# Editing a minibinder against acyl carrier protein

The target was acyl carrier protein from Pseudomonadota, the small protein that ferries growing acyl chains between the enzymes of fatty acid synthesis. The site lay along one of its helices and the neighboring loops, where hydrophobic side chains sat among polar and charged ones.

Here is the target sequence: MASNYDDILQKLNEHLKQFCPPEIEITPDTDLINQLAIDSVKLLNLVMEIEDEFDISVPLNALADVQTVHELANLIHQIKSAQ

And here is the starting design, a helical minibinder of 94 residues: SNLSPEEREAAREAEFAIKYLLAEKLKVEYEAMGLSAAERSRRTFIALAPASSMSESTREEVRREGITPEELRRERDLTAGLHREAIREFLASQ

Predicted structure:
């Protein structure tokens, strides 16, 4: 039952589609703030969805350096790996 | 405004921290109510999106999702106690 990075990335993309028009392609390099317009409310809502999906707790200070889809997926992977 | 750039950044950080604390309290509350993951996500968004100070991005999502002013008011009223607790907890951590 290991959650590898690719599985995490796929599931993360499913959650992110709520924030963008259907014509926008989400890639690992997509900028969460500047390309998806995720403000603080949307970011915290997304974090709650991630915590439910992956059964993790995302520390507030870990979010400070996250800007891209890849960085968020990597954070999730790191938290899962430390469980 | 009368705030320095440093003070404006501190205010933004405080607001984010308070919303983070509220979101964590809502998770516990909505789970205790037996809400599904989708219901928790929707109500958390509604609770965090204050009607009078929403960013344009959040206002667009409210419109897209069909969230009514009544739903916004109802969730604000229902969660006001948790919001006050989040504020108190943040202030105690300073």
């Amino acid at each position: 039952m290991a959650s590898n990075y690719d599985d995490i990335l796929q599931k993360l993309n499913e959650h992110l589609k709520q924030f963008c028009p259907p014509e926008i392609e989400i890639t690992p390099d997509t900028d969460l703030i500047n390309q998806l317009a995720i403000d603080s409310v949307k970011l915290l809502n997304l974090v709650m969805e991630i915590e439910d999906e992956f059964d993790i707790s995302v520390p507030l200070n870990a979010l400070a350096d996250v800007q891209t889809v890849h960085e968020l997926a990597n954070l999730i992977h790191q938290i899962k790996s430390a469980q | 405004s009368n705030l320095s750039p440093e003070e404006r950044e501190a205010a933004r950080e405080a607001e984010f921290a308070i919303k983070y604390l509220l979101a964590e309290k809502l998770k516990v509350e909505y789970e205790a109510m037996g809400l599904s993951a989708a219901e928790r996500s929707r109500r958390t968004f509604i609770a965090l999106a204050p009607a009078s100070s929403m960013s344009e991005s959040t206002r667009e999502e409210v419109r897209r999702e069909g969230i009514t002013p009544e739903e916004l008011r109802r969730e604000r009223d229902l969660t006001a106690g948790l919001h006050r607790e989040a504020i108190r907890e943040f202030l105690a951590s300073q």

Every structure was a computed model of the complex, and every binding outcome was predicted from such models rather than measured. Each candidate made one edit to the binder and was compared with the running best, initially the starting design.

## p.Phe45Arg

We began in the binder's second helix with p.Phe45Arg, and predicted binding was weaker. The phenylalanine ring had rested against target Val41 and Asn45; with arginine, the complex could not be modeled reliably. A charged side chain was probably poor cover for a hydrophobic valine.

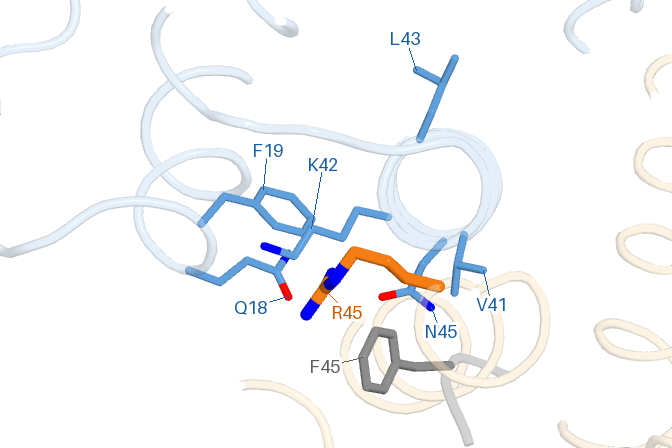
Binder p.Phe45Arg is overlaid on the earlier pose, with the old side chain gray, the new one orange, and target residues including Val41 and Asn45 blue. Throughout, dashed lines are the polar contacts of just the one model drawn; the text counts only contacts that most of the models share.

## p.Ser55Asn

The loop edit p.Ser55Asn was computed to be unfavorable. Serine had made a hydrogen bond to target Asp39, and the candidate had no dependable placement. Asparagine can also donate hydrogen bonds, so the trouble may have been its longer reach and different geometry.

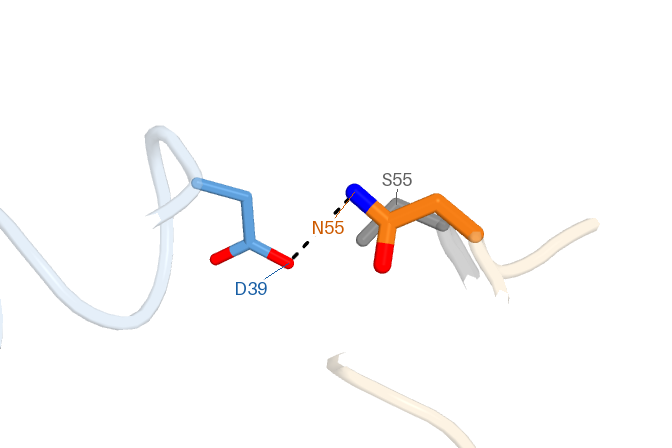
Binder p.Ser55Asn is shown beside target Asp39.

## p.Lys19Trp

With p.Lys19Trp, in the first helix, the candidate was expected to be a weaker binder. Lysine had only grazed target Ser40, Val41 and Leu44. The new arrangement was uncertain, but tryptophan's large, rigid rings may have been too much for that space.

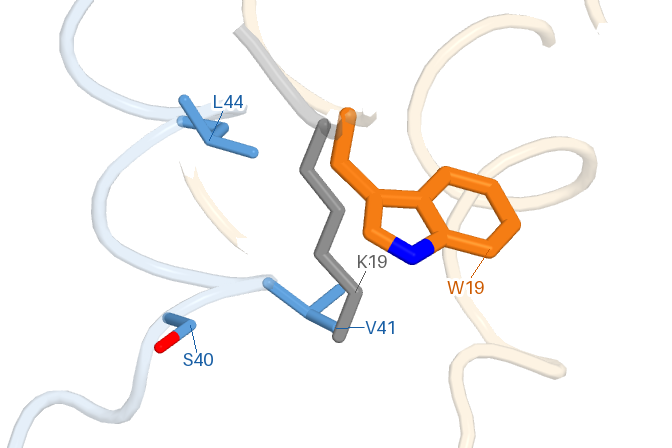
Binder p.Lys19Trp appears with target Ser40, Val41 and Leu44.

## p.Leu48Ile

Predicted binding was weaker with p.Leu48Ile, in the second helix. Leucine had leaned on target Val41, whereas the candidate found no convincing fit. Isoleucine is the same size but branches closer to the backbone, which suggested that shape mattered here, either for the contact or for the helix.

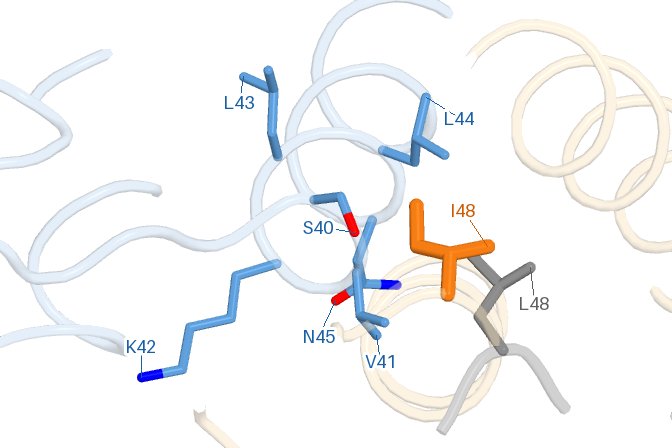
Binder p.Leu48Ile is laid onto the earlier pose near target Val41, Leu44 and Asn45.

## p.Lys27Arg

Next came p.Lys27Arg in the first helix, which was computed to be unfavorable. Lysine had lain against target Met48 while forming a salt bridge with target Glu51. Arginine kept the charge but left the docking unresolved; perhaps its broad guanidinium group could not serve both partners at once.

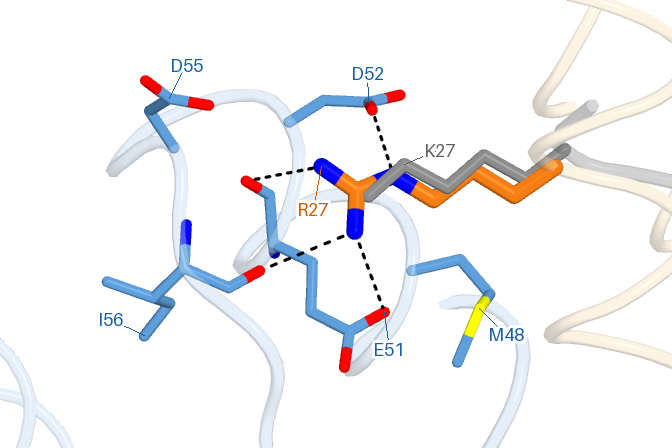
Binder p.Lys27Arg is drawn with target Met48, Glu51 and Asp52.

## p.Ser57Ala

The third-helix edit p.Ser57Ala gave weaker predicted binding. Serine had hydrogen-bonded to the backbone of target Ala37 and, through both its side chain and its backbone, to target Lys42. No trustworthy complex emerged with alanine, plausibly because the hydroxyl had helped locate this end of the binder.

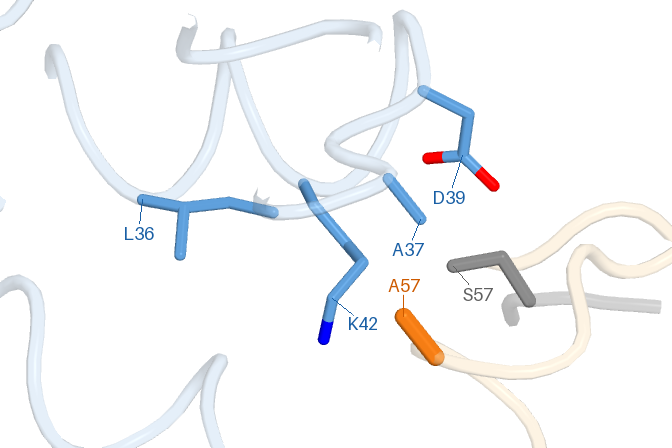
Binder p.Ser57Ala is shown among target Ala37, Asp39 and Lys42.

## p.Arg64Phe

Farther along that helix, p.Arg64Phe was expected to make a weaker binder. Arginine had merely brushed target Gln18 and Phe19, and the candidate could not be placed with any certainty. Such light contacts did not explain the result, though the position may have preferred a flexible, charged side chain.

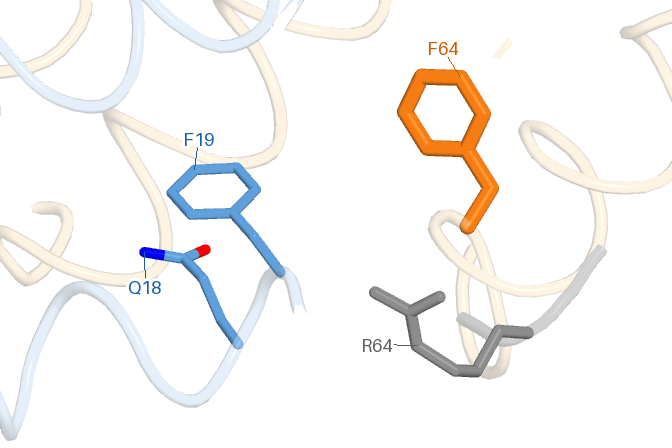
Binder p.Arg64Phe is superimposed on the earlier pose beside target Gln18 and Phe19.

## p.Phe16Glu

Back in the first helix, p.Phe16Glu was computed to be unfavorable. The ring had nestled among target Ser40, Leu43, Leu44 and Leu60. Glutamate yielded no reliable model, most likely because it gave up that hydrophobic packing and brought a charge to a patch of leucines.

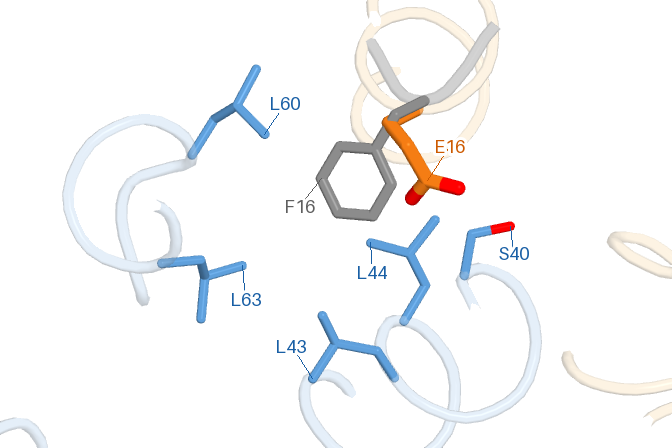
Binder p.Phe16Glu is overlaid on the earlier pose with target Ser40, Leu43, Leu44, Leu60 and Leu63.

## p.Ser41Ala

For p.Ser41Ala, in the second helix, predicted binding was weaker. Serine had touched and hydrogen-bonded to target Glu49, while its backbone bonded to target Asn45. The candidate's position was unclear, but since alanine could in principle keep a backbone bond, the missing hydroxyl was the likelier cause.

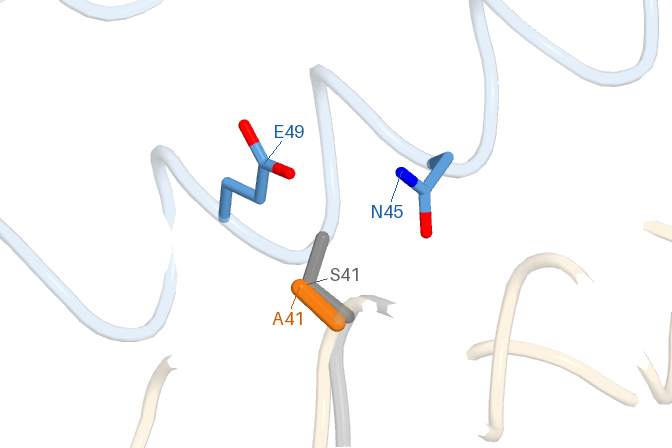
Binder p.Ser41Ala appears beside target Asn45 and Glu49.

## p.Arg40Glu

The neighboring charge reversal, p.Arg40Glu, was expected to give a weaker binder. Arginine had formed a salt bridge with target Asp52. Glutamate would have turned that attraction into repulsion, a reasonable explanation for why the model failed to settle on a bound arrangement.

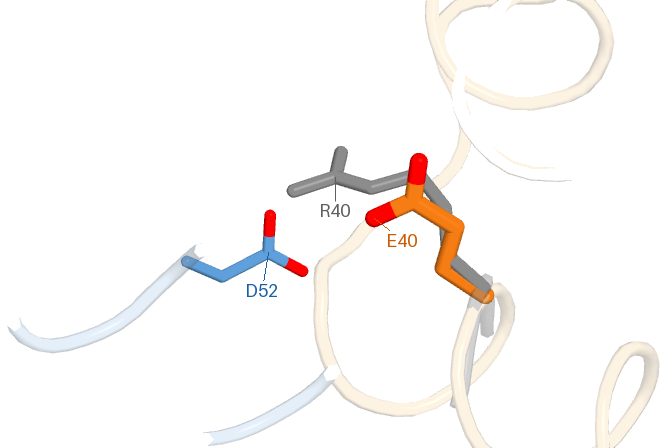
Binder p.Arg40Glu is laid onto the earlier pose next to target Asp52.

## p.Lys19Ile

The edit p.Lys19Ile was computed to be unfavorable. Lysine's faint contacts with target Ser40, Val41 and Leu44 gave way to a poorly defined complex. As with tryptophan, hydrophobicity alone was not enough; isoleucine's early branch may have fitted badly in this part of the helix.

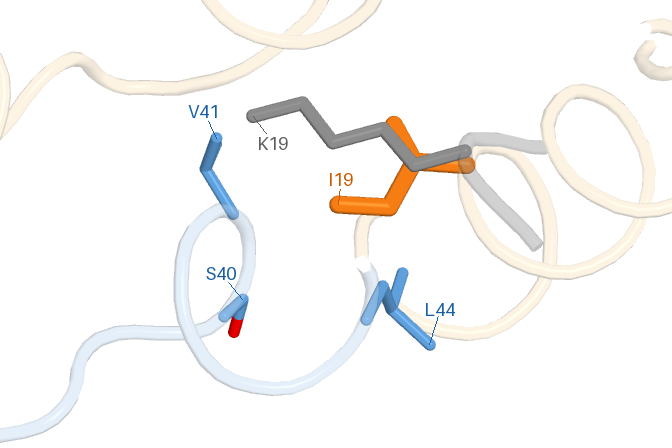
Binder p.Lys19Ile is drawn with target Ser40, Val41 and Leu44.

## p.Arg64Lys

With p.Arg64Lys, predicted binding was about the same, and the edit was not kept. Arginine had skimmed target Gln18 and Phe19, while lysine skimmed only Gln18. Set beside the phenylalanine result, this suggested that either long, positive side chain would do.

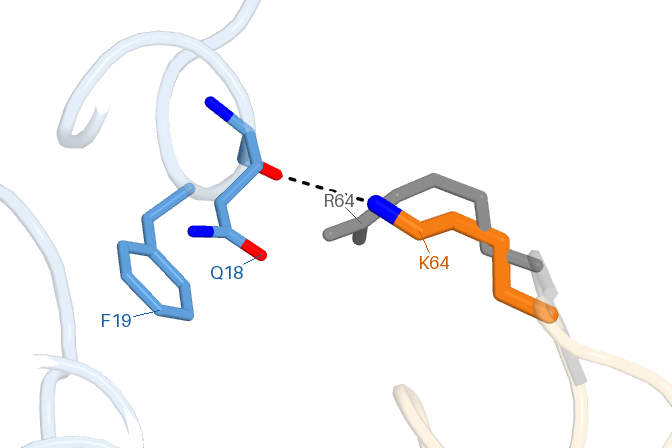
Binder p.Arg64Lys is shown near target Gln18 and Phe19.

## p.Tyr20Met

The candidate carrying p.Tyr20Met, in the first helix, was expected to be a weaker binder, so the starting design remained the running best. Tyrosine had pressed against target Leu44 and Leu60 and hydrogen-bonded to the backbone of target Val58. Methionine offered neither ring nor hydroxyl, which probably explained the lack of a credible docked structure.

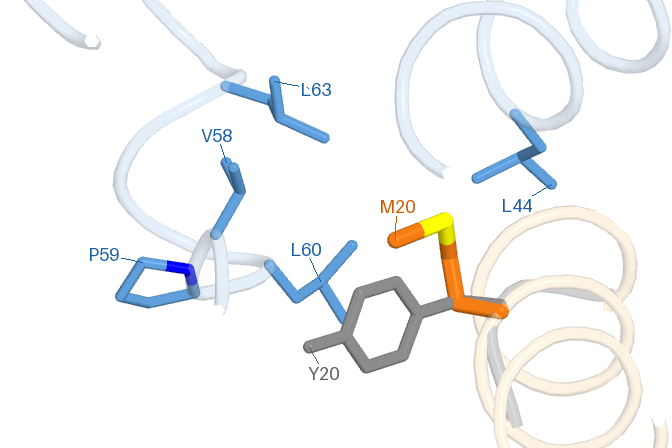
Binder p.Tyr20Met is superimposed on the earlier pose with target Leu44, Val58 and Leu60.

## p.Glu65Arg

With p.Glu65Arg, in the third helix, predicted binding was far stronger, and this candidate became the running best. Glutamate had made no lasting contact, whereas arginine lightly reached target Gln18, Phe19 and Asn45. Elsewhere, binder Ser41 gained a hydrogen bond to target Asn45, and binder Thr44 came against target Met48. Binder Ala23 lost its contact with that methionine, and binder Ser57 lost its backbone bond to target Lys42.

These modest shifts hardly accounted for so large a change. One possibility was electrostatic: the target was acidic overall, and the edit traded a negative charge for a positive one.

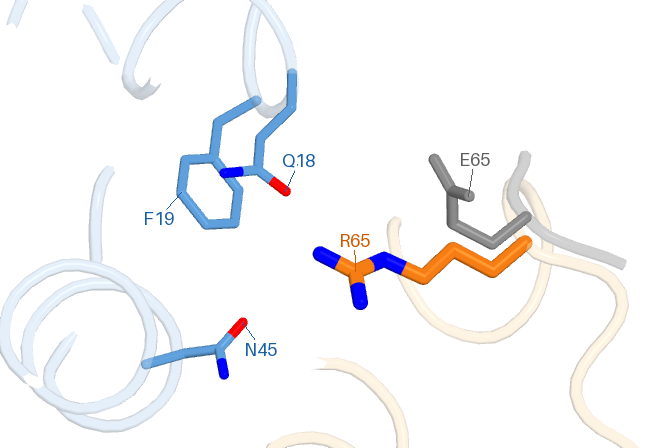
Binder p.Glu65Arg appears with target Gln18, Phe19 and Asn45.

## p.Leu26Tyr

On the design now carrying Arg65, p.Leu26Tyr was computed to be strongly unfavorable and was dropped. This first-helix leucine had just grazed target Met48, and tyrosine held no consistent target contact. That difference did not explain the size of the loss; the larger ring might have disturbed the binder's own packing.

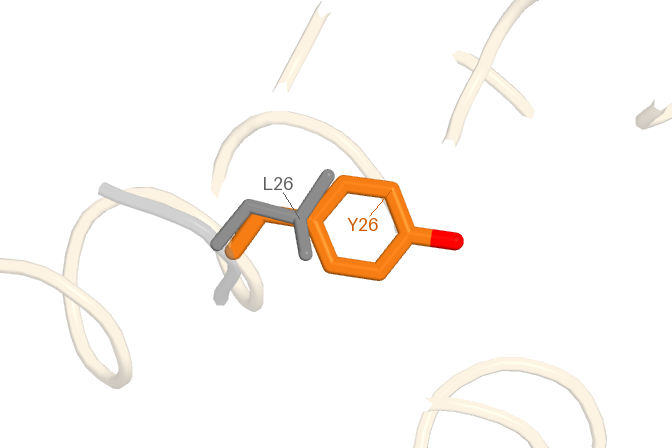
Binder p.Leu26Tyr is shown with no target residue close enough to draw.

## p.Lys19Leu

Adding p.Lys19Leu was expected to make a far stronger binder, and the edit joined Arg65 in the running best. Lysine had by then been hydrogen-bonded to target Ser40. Leucine exchanged that bond for light contacts with target Ser40, Val41 and Leu44, while binder Phe16 gained packing against target Leu63.

Why leucine, when tryptophan and isoleucine had fared poorly? It is smaller than the former and more comfortable in a helix than the latter, so it may have let this hydrophobic face seat better. Those candidates had lacked binder Arg65, however, so the comparison was imperfect.

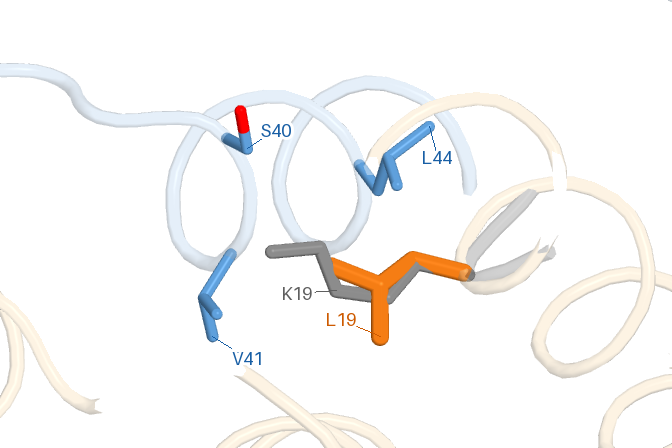
Binder p.Lys19Leu is drawn beside target Ser40, Val41 and Leu44.

## p.Glu61Leu

The third-helix edit p.Glu61Leu left predicted binding essentially unchanged and was not carried forward. Leucine kept glutamate's packing against target Lys42 and added target Phe19, while binder Arg65 gained a hydrogen bond to the backbone of target Gln18. Meanwhile, binder Phe45 lost contact with target Asn45, and target Asp39 lost its packing with binder Ser57 and its bond to the backbone of binder Thr58. The gains and losses may have canceled.

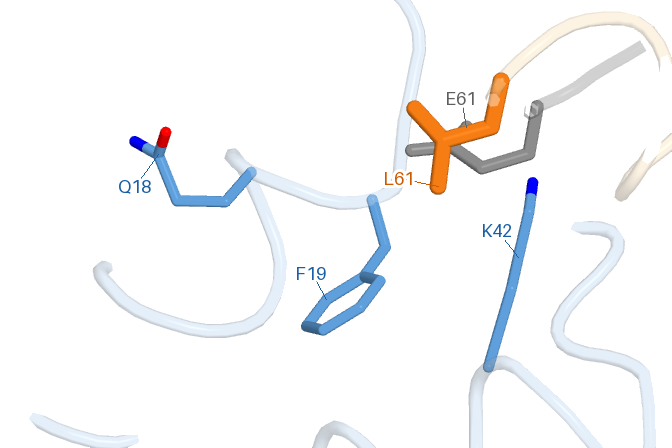
Binder p.Glu61Leu is shown with target Gln18, Phe19 and Lys42.

## p.Ser57Ala, alongside Leu19 and Arg65

When p.Ser57Ala was tried on this newer running best, predicted binding was again weaker, and serine stayed. This time the model showed what changed: alanine still rested against target Asp39, but the hydrogen bonds to target Lys42 and the backbone of target Ala37 were gone. That supported a role for the hydroxyl in both backgrounds.

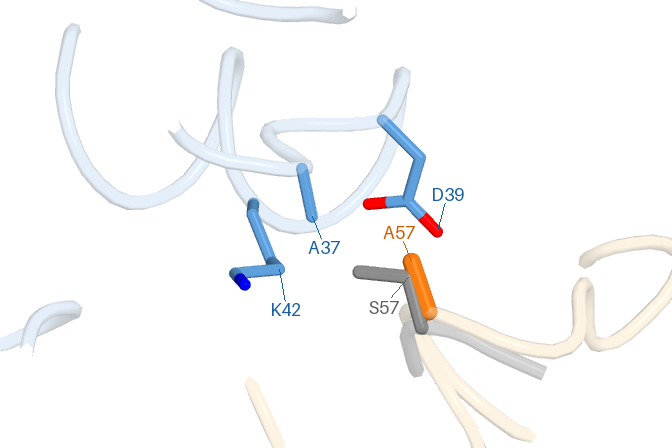
Binder p.Ser57Ala appears next to target Ala37, Asp39 and Lys42.

## p.Glu24Arg

In the first helix, p.Glu24Arg was computed to be favorable and entered the running best. Glutamate had no persistent target contact at this stage, although in the starting design it had sat near the like charge of target Glu51. Arginine formed a salt bridge with that same residue, the likeliest source of the gain. Binder Ala23 also regained its contact with target Met48, as binder Thr44 lost its own.

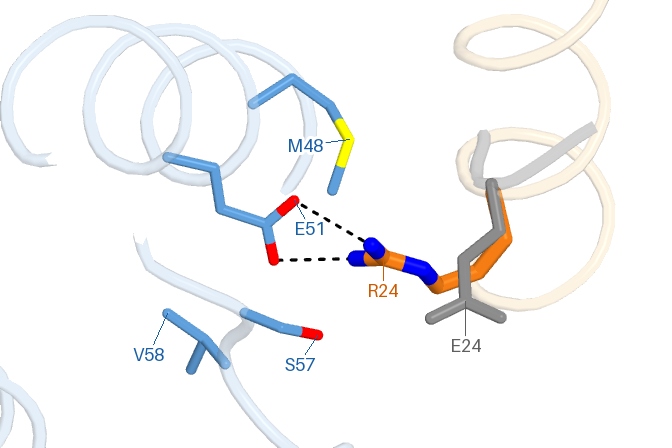
Binder p.Glu24Arg is drawn with target Met48, Glu51, Ser57 and Val58.

## p.Lys19Leu + p.Glu24Arg + p.Glu65Arg

The best design overall carried p.Lys19Leu + p.Glu24Arg + p.Glu65Arg. Its predicted binding was far stronger than that of the starting design, and its interface was modeled with confidence. In that model, binder Arg65 hydrogen-bonded to target Asn45, and binder Arg64 to the backbone of target Gln18.

Here is its sequence: SNLSPEEREAAREAEFAILYLLARKLKVEYEAMGLSAAERSRRTFIALAPASSMSESTREEVRRRGITPEELRRERDLTAGLHREAIREFLASQ

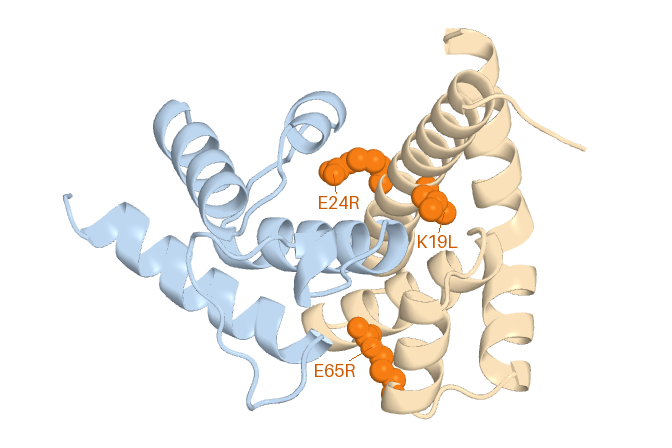
The whole final complex shows the target in pale blue and the binder in pale orange, with binder Leu19, Arg24 and Arg65 as orange spheres.

So what did this target want from a binder? The predictions favored a hydrophobic center, with the rings of binder Phe16 and Tyr20 against the patch around target Leu44 and Leu60, and binder Phe45 and Leu48 over target Val41. At binder position 19, leucine was the only hydrophobic replacement tried that helped.

Around that center, they favored positive side chains: binder Arg24 and Lys27 facing target Glu51, binder Arg40 facing target Asp52, arginine at binder position 65, and either arginine or lysine at 64. They also favored small hydroxyl-bearing residues, with binder Ser41 bonding to target Glu49, binder Ser55 to target Asp39, and binder Ser57 to target Ala37 and Lys42.

The predictions argued against putting charges in place of the central rings, facing the target's acids with more acid, and removing those serine hydroxyls. Bulky aromatic replacements fared poorly at binder positions 19, 26 and 64. Even conservative swaps, isoleucine at binder position 48 and arginine at 27, weakened predicted binding, so a side chain apparently needed a suitable shape as well as suitable chemistry.